Reshaping a nanobody against holo-[acyl-carrier-protein] synthase

An arginine on one helix of holo-[acyl-carrier-protein] synthase from Sutterellaceae meets two loops of our starting nanobody at once. Around it lie aromatic side chains, more positive charges and a loop carrying acidic residues. Structures and gains or losses in binding are all computed here, and none has been checked by measurement.

The target: MIRGIGCDVVEVSRVADVLGKHGERFVERLLTENERPLYRKRKALGDSHALAFVASRWAVKEAVSKALGTGIAEDVTFQSMEVMHNAKGAPLMLFKDPLKERLMQEGLFVHVSITDEKSVVAAFAVAEQRS

The starting nanobody: QVQLVESGGGVVQPGRSLRLSCAASGSTEDIYVMGWYRQAPGKQRELVASIIEFIGRTNYADSVKGRFTISRDNSKNTMYLQMNSLKPEDTAVYYCYAMDDKPKNNNYPKPYNYWGQGTQVTVSS

This is the structural model for those sequences.
């Protein structure tokens, strides 16, 4: 049963603006400890790759937060959500406690889709309840 | 520690406007999200509007889009909710909300949530 859906769009230029204002503290707030090495790898390829990476994580986490019903609030934070990749390179949503435990107790699974162009990233999320 | 004090609630007729204020005090430099929730009798508390401070992103519930506007004033410790074209279904207690992200360490990213005491908004003819 679908419990919620969310979508979000992030302009890459908006990421550049926020980075200009807040510097690396912005990245530290948005990305988990495990996501930061992935960001640094993209930054080594060039600023445009770094901006696109940040935009993708921002958009996905916002979309997931909407699918969960609260937006970024309470136990749904940029730090309690983590986007990694499996061995085949597909995106893998991971959650940290206390959010992880709550989702397990509620039987909620979250599925995401991410797409991008040069200037924007769009993300979609579905929260599915399995009985 | 953050303290939140709401004001501006009241009784108004449908179609009229109200402006809610939320004064934040204390250790406000690490506030991550500010927003407004509401709770009508017999219903669950719901998000009305929010600002994610460090990215400037505003979000609105579908039921209030185009009618309500969340903002901060030039004094960086006060948040507003301008509520236009009020409807009877907007009747609720409105709560100011803030969340900080002062991390204790990377292994325990638990935010601290702050709630105001609430202000009643009643839309009735």
């Amino acid at each position: 049963m679908i419990r919620g859906i969310g979508c979000d769009v992030v302009e890459v230029s908006r990421v550049a603006d926020v980075l200009g204002k807040h510097g690396e503290r912005f990245v530290e707030r948005l990305l988990t400890e495990n996501e930061r090495p992935l960001y640094r790898k993209r930054k080594a390829l060039g600023d445009s790759h770094a901006l696109a990476f940040v935009a993708s994580r921002w958009a996905v986490k916002e979309a997931v937060s909407k699918a969960l019903g609260t937006g970024i609030a309470e136990d749904v934070t940029f730090q309690s959500m983590e986007v990694m990749h499996n061995a085949k390179g597909a995106p893998l949503m991971l959650f940290k406690d206390p959010l992880k435990e709550r989702l397990m107790q509620e039987g909620l699974f979250v599925h995401v889709s991410i797409t991008d162009e040069k200037s924007v990233v769009a993300a979609f999320a579905v929260a599915e309840q399995r009985s | 520690q953050v303290q939140l004090v709401e004001s501006g609630g009241g009784v108004v007729q449908p179609g009229r406007s109200l402006r809610l204020s939320c004064a934040a005090s204390g250790s406000t430099e690490d506030i991550y999200v500010m927003g407004w929730y509401r709770q009508a009798p017999g219903k669950q508390r719901e998000l009305v509007a929010s600002i994610i401070e460090f990215i400037g992103r505003t979000n609105y519930a579908d039921s209030v889009k185009g009618r309500f506007t969340i903002s901060r004033d030039n004094s960086k410790n006060t948040m507003y909710l301008q509520m236009n074209s009020l409807k009877p279904e907007d009747t609720a207690v409105y709560y100011c909300y803030a969340m900080d992200d002062k991390p204790k360490n990377n292994n325990y990213p638990k935010p601290y949530n702050y709630w105001g005491q609430g202000t009643q908004v009643t839309v009735s003819s």

That arginine is the target's R29. Numbering runs sequentially along each chain, with no antibody scheme. Every change is in the binder, and each mutant is built on and compared with the current lead, initially the starting nanobody.

The first mutant combines I52Y and G56Y in CDR2. I52 rests against the target's I72 and F78, while G56 hydrogen-bonds through its backbone to target R14. The pair is predicted to impair binding. No reliable pose emerges; two large rings may crowd the loop, though neither can be blamed alone.

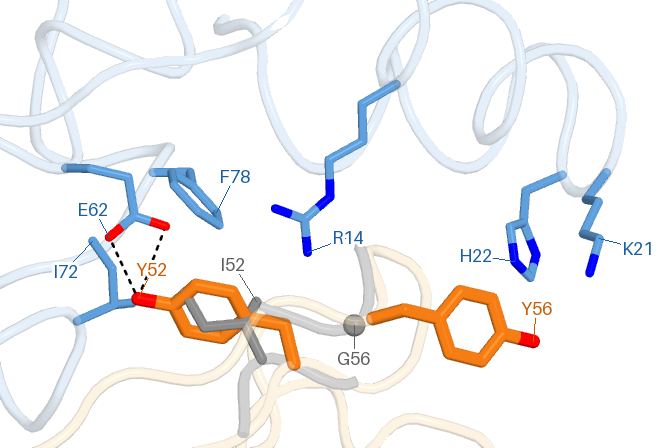
I52Y and G56Y near target R14, I72 and F78, with old side chains gray, new ones orange and target residues blue. Dashes in these pictures mark polar contacts in a single prediction; only those that persist from model to model count as bonds in the text.

Y97L replaces a CDR3 tyrosine that lies against target A73 and hydrogen-bonds to the backbone of target E74. This mutant scores below the current lead. Its placement is uncertain, but leucine has no hydroxyl, so losing that bond is a plausible cause.

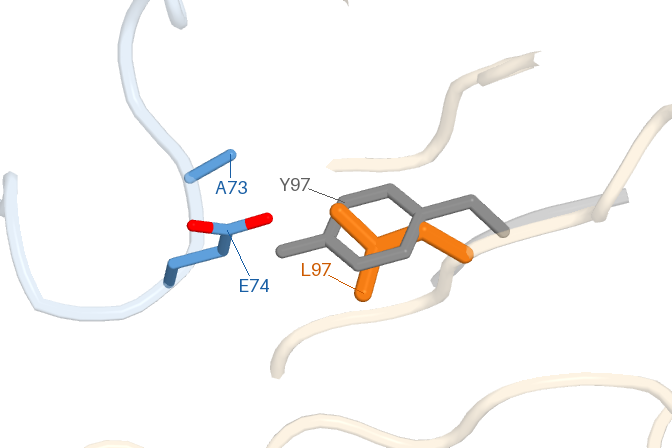
Y97L beside target A73 and E74.

Next come F54D, G56S and N113Y. F54 nestles against the target's F26, R29 and F78, with a backbone bond to H22. G56 bonds to target R14, and N113 grazes target E74. The mutant is predicted to bind far worse. It has no dependable pose, and a charge in place of the greasy ring is one suspect among the changes.

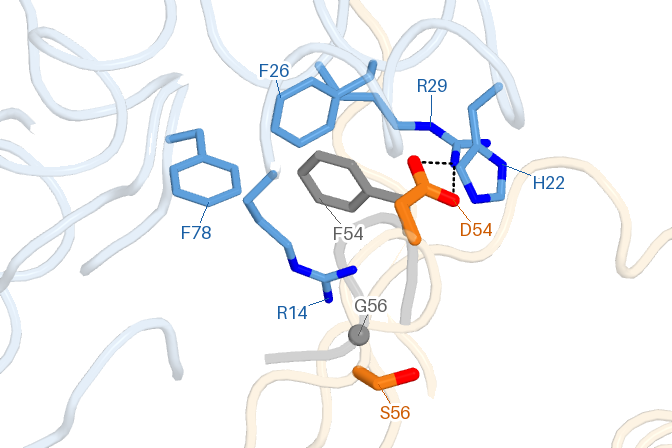
F54D and G56S with target R14, H22, F26, R29 and F78.

D101A removes a CDR3 aspartate that forms a salt bridge with target R29. Predicted binding stays about level, and the change is not kept. The alanine only brushes target T77, suggesting the bridge contributes little here.

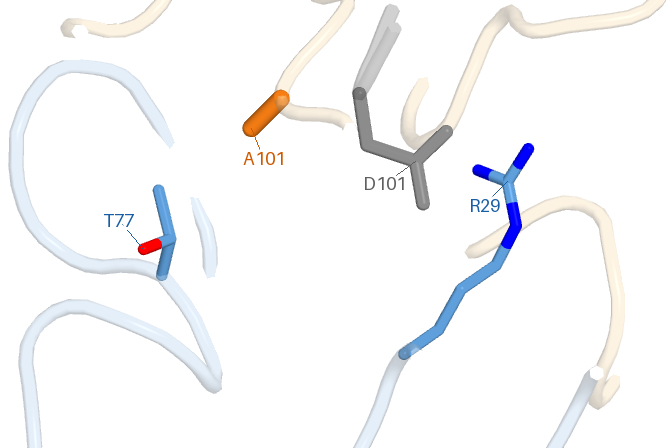
D101A with target R29 and T77.

F54G strips away the ring lying against target F26, R29 and F78, while N113L alters the light touch on target E74. The result is a far poorer predicted binder. With no trustworthy pose, lost packing at 54 is a reasonable but unisolated explanation.

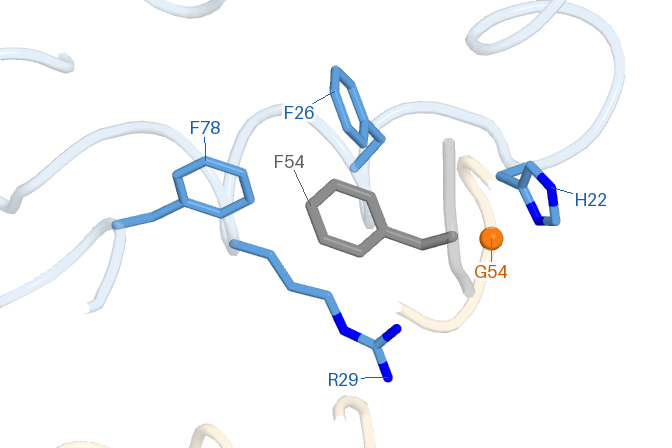
F54G with target H22, F26, R29 and F78.

F54Y adds a hydroxyl to the same ring, alongside R57H and P109S. R57 forms a salt bridge with target D8 despite nearby target R14, and P109 has no lasting contact. Together they score below the current lead. The pose is again unresolved; the hydroxyl may be unwelcome, or mostly neutral histidine may fail to replace the bridge.

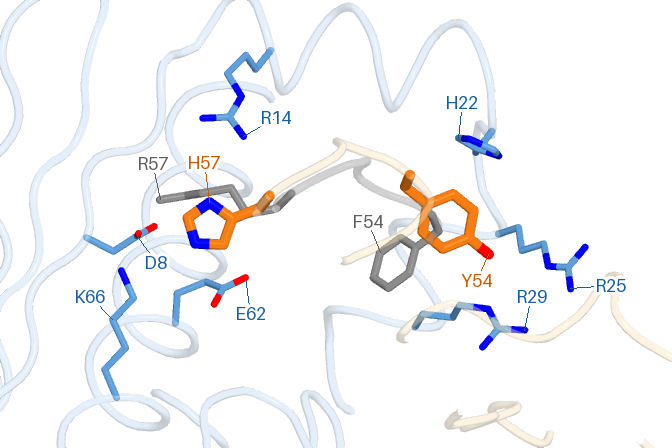
F54Y and R57H with target D8, R14, H22, R29 and E62.

P109V changes only that unengaged CDR3 proline. It is predicted to improve binding and becomes the current lead. Valine settles against the target's Q79, S80 and K96 and makes a backbone-to-backbone hydrogen bond with D97, while binder N106 gains bonds to target E33 and K96. Unlike proline, valine has a backbone NH and favors extended chains, which may help the loop pair with this strand.

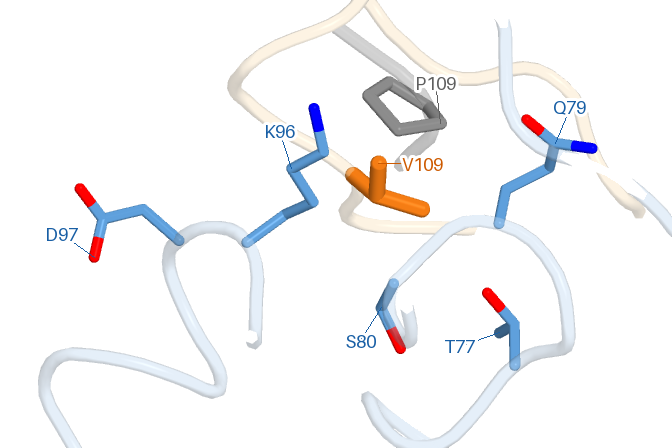
P109V with target Q79, S80, K96 and D97.

F54M swaps the ring touching target F26, R29 and F78 for a flexible chain. The mutant scores above the current lead and replaces it. Methionine keeps the backbone bond to target H22 and lies along H22, R25, F26 and R29, giving up F78. Binder E29 gains a backbone bond to target R25, though N106 loses its bond to target E33. A pliable hydrophobic chain probably follows this helix better than a rigid ring.

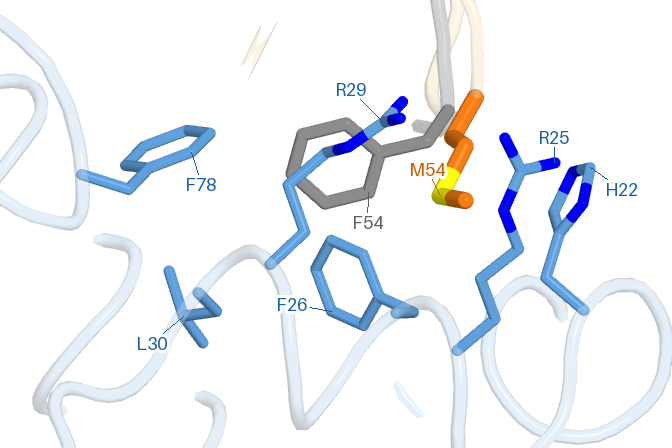
F54M with target H22, R25, F26, R29 and F78.

D101L and N107R arrive together. By now D101 has no persistent contact, while N107 pairs its backbone with target D97. The combination is predicted to bind worse. Leucine reaches target Q79, but R107 makes no stable contact and V109 loses target S80, K96 and D97. The strand pairing seems to unravel, through either change or both.

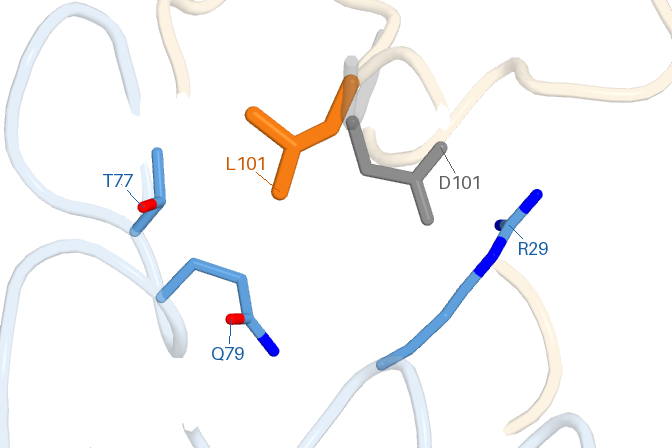
D101L with target R29, T77 and Q79.

I31V trims a CDR1 residue that just skims target R29. It scores level with the current lead, which stays. Valine skims the same arginine, so the missing carbon apparently does little.

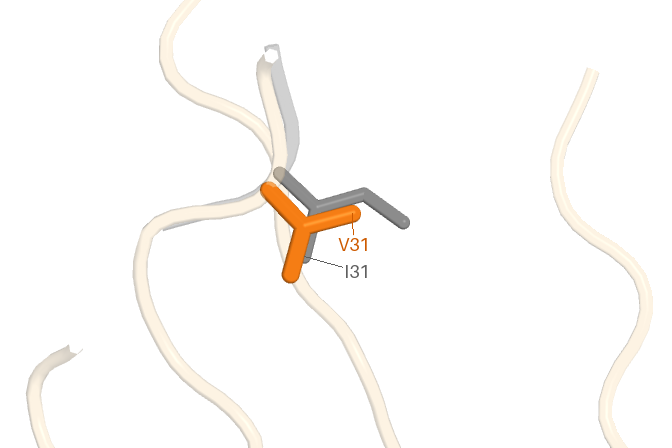
I31V, with no target residue close enough to draw.

Y108S and P111I alter CDR3, where Y108 leans on target D97 and P98 and P111 on target T77. This is a better predicted binder, and both changes carry forward. Serine retains only D97, but isoleucine spreads across the target's E74, D75, T77 and P98, and binder D100 gains a salt bridge with target R29. Broader packing at 111 may explain the gain, although neither change is tested alone.

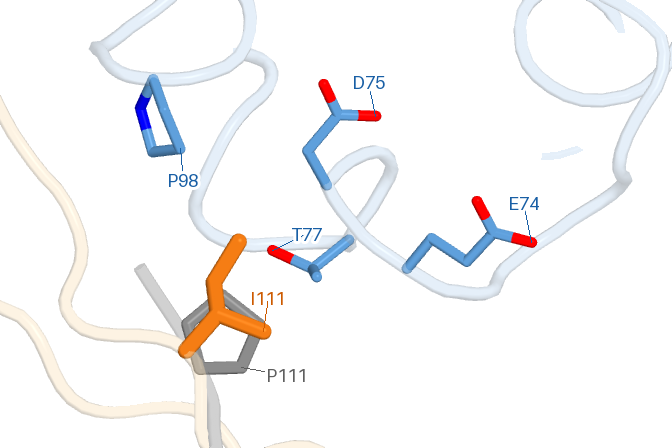
P111I with target E74, D75, T77 and P98.

Y32D, D100G and D101A rearrange the charges around target R29. Y32 touches it and target F78, also bonding to the F78 backbone. D100 and D101 both now form salt bridges with R29, and D101 contacts target T77 and Q79 too. The trio is predicted to improve binding and becomes the current lead. Binder D32 and D30 take over the bridges, G100 scarcely reaches the arginine, and A101 keeps a backbone bond to it and packs against T77. Binder P103 gains target E33 and Q79. CDR1 may be the better place to supply the negative charge, but the credit is shared.

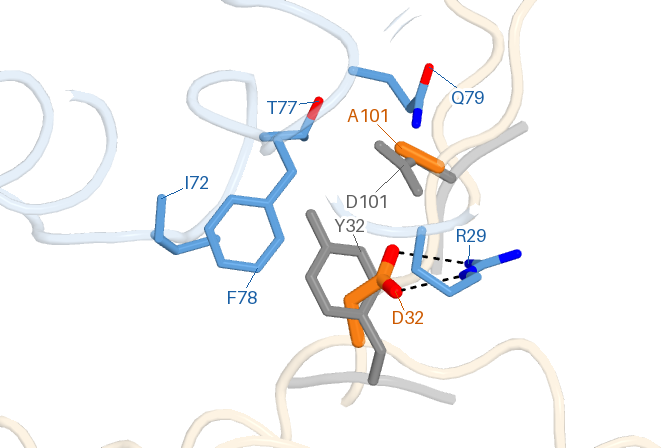
Y32D and D101A with target R29, T77, F78 and Q79.

N59S shortens a CDR2 residue in glancing contact with target T70 and G71. Predicted binding is essentially unchanged, and the current lead stands. Serine loses those contacts, which probably matter little.

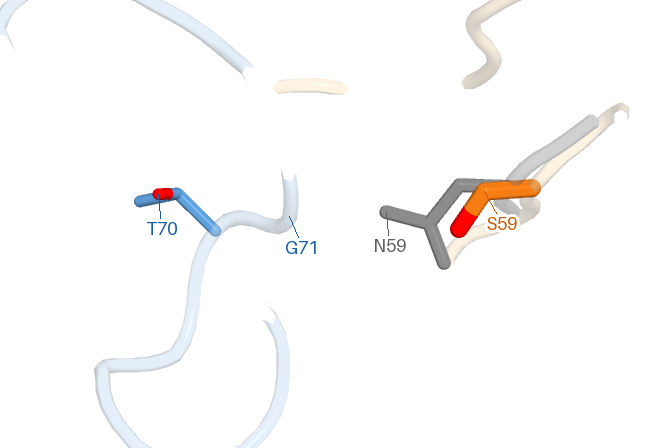
N59S near target T70 and G71.

E29Q and M99L follow. Binder E29 bonds through its backbone to target R25, and M99 covers target I72, A73 and T77. The mutant scores about the same and is not adopted. Glutamine keeps the backbone bond, and leucine keeps the packing and adds target E74, while binder I52 loses target I72. Both look like near-equivalent swaps.

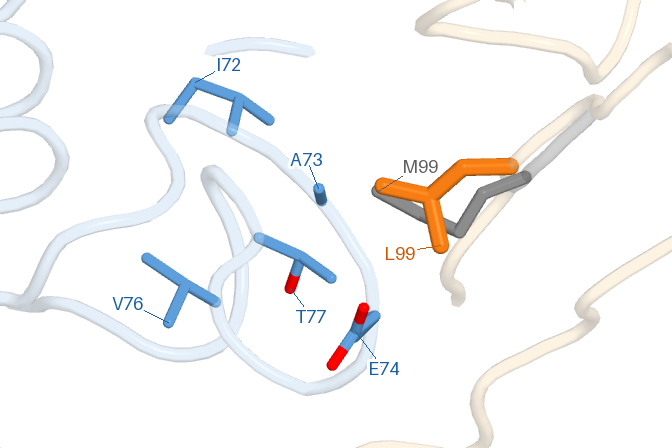
M99L with target I72, A73, E74 and T77.

I111K puts a charge where isoleucine touches target D75, T77 and P98. It is predicted to bind far worse. Lysine retains only D75 and forms no salt bridge, so this spot seems to reward nonpolar packing despite its acidic neighbors.

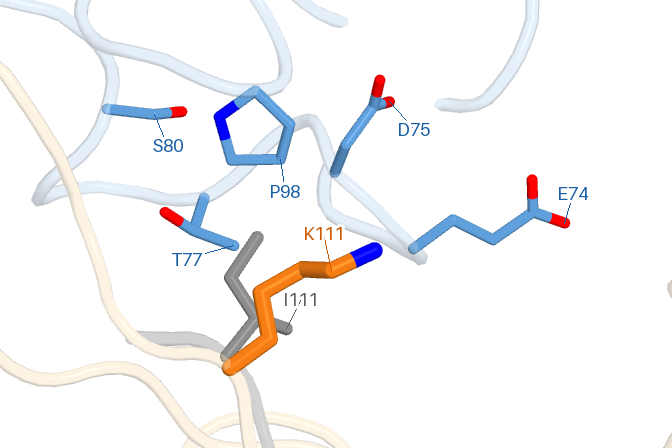
I111K with target E74, D75, T77 and P98.

The best design overall carries Y32D, F54M, D100G, D101A, Y108S, P109V and P111I. It is predicted to bind far better than the start, with a confidently modelled interface.

Its sequence: QVQLVESGGGVVQPGRSLRLSCAASGSTEDIDVMGWYRQAPGKQRELVASIIEMIGRTNYADSVKGRFTISRDNSKNTMYLQMNSLKPEDTAVYYCYAMGAKPKNNNSVKIYNYWGQGTQVTVSS

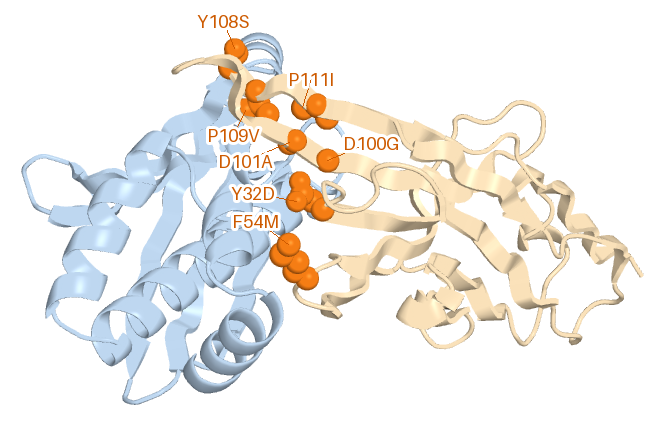
The final complex, target pale blue and binder pale orange, with side chains that differ from the start as orange spheres.

For this target, the predictions favor CDR1 aspartates at binder positions 30 and 32 facing target R29, and a flexible hydrophobe at 54 along the helix bearing target H22 and F26. They favor keeping I52 and I55 against target F78, R57 bridging target D8 and E62, and Y97 bonded to the target's E74 backbone. In CDR3 they favor valine at 109, backbone pairing from 107 and 109 to target D97, and a branched hydrophobe at 111 over target T77 and P98. Positions 31, 59 and 99 tolerate the conservative swaps tried. The predictions argue against leucine at 97 and lysine at 111 and, less certainly because the changes came in groups, against tyrosines at 52 and 56, aspartate, glycine or tyrosine at 54, and anything that loosens the strand pairing.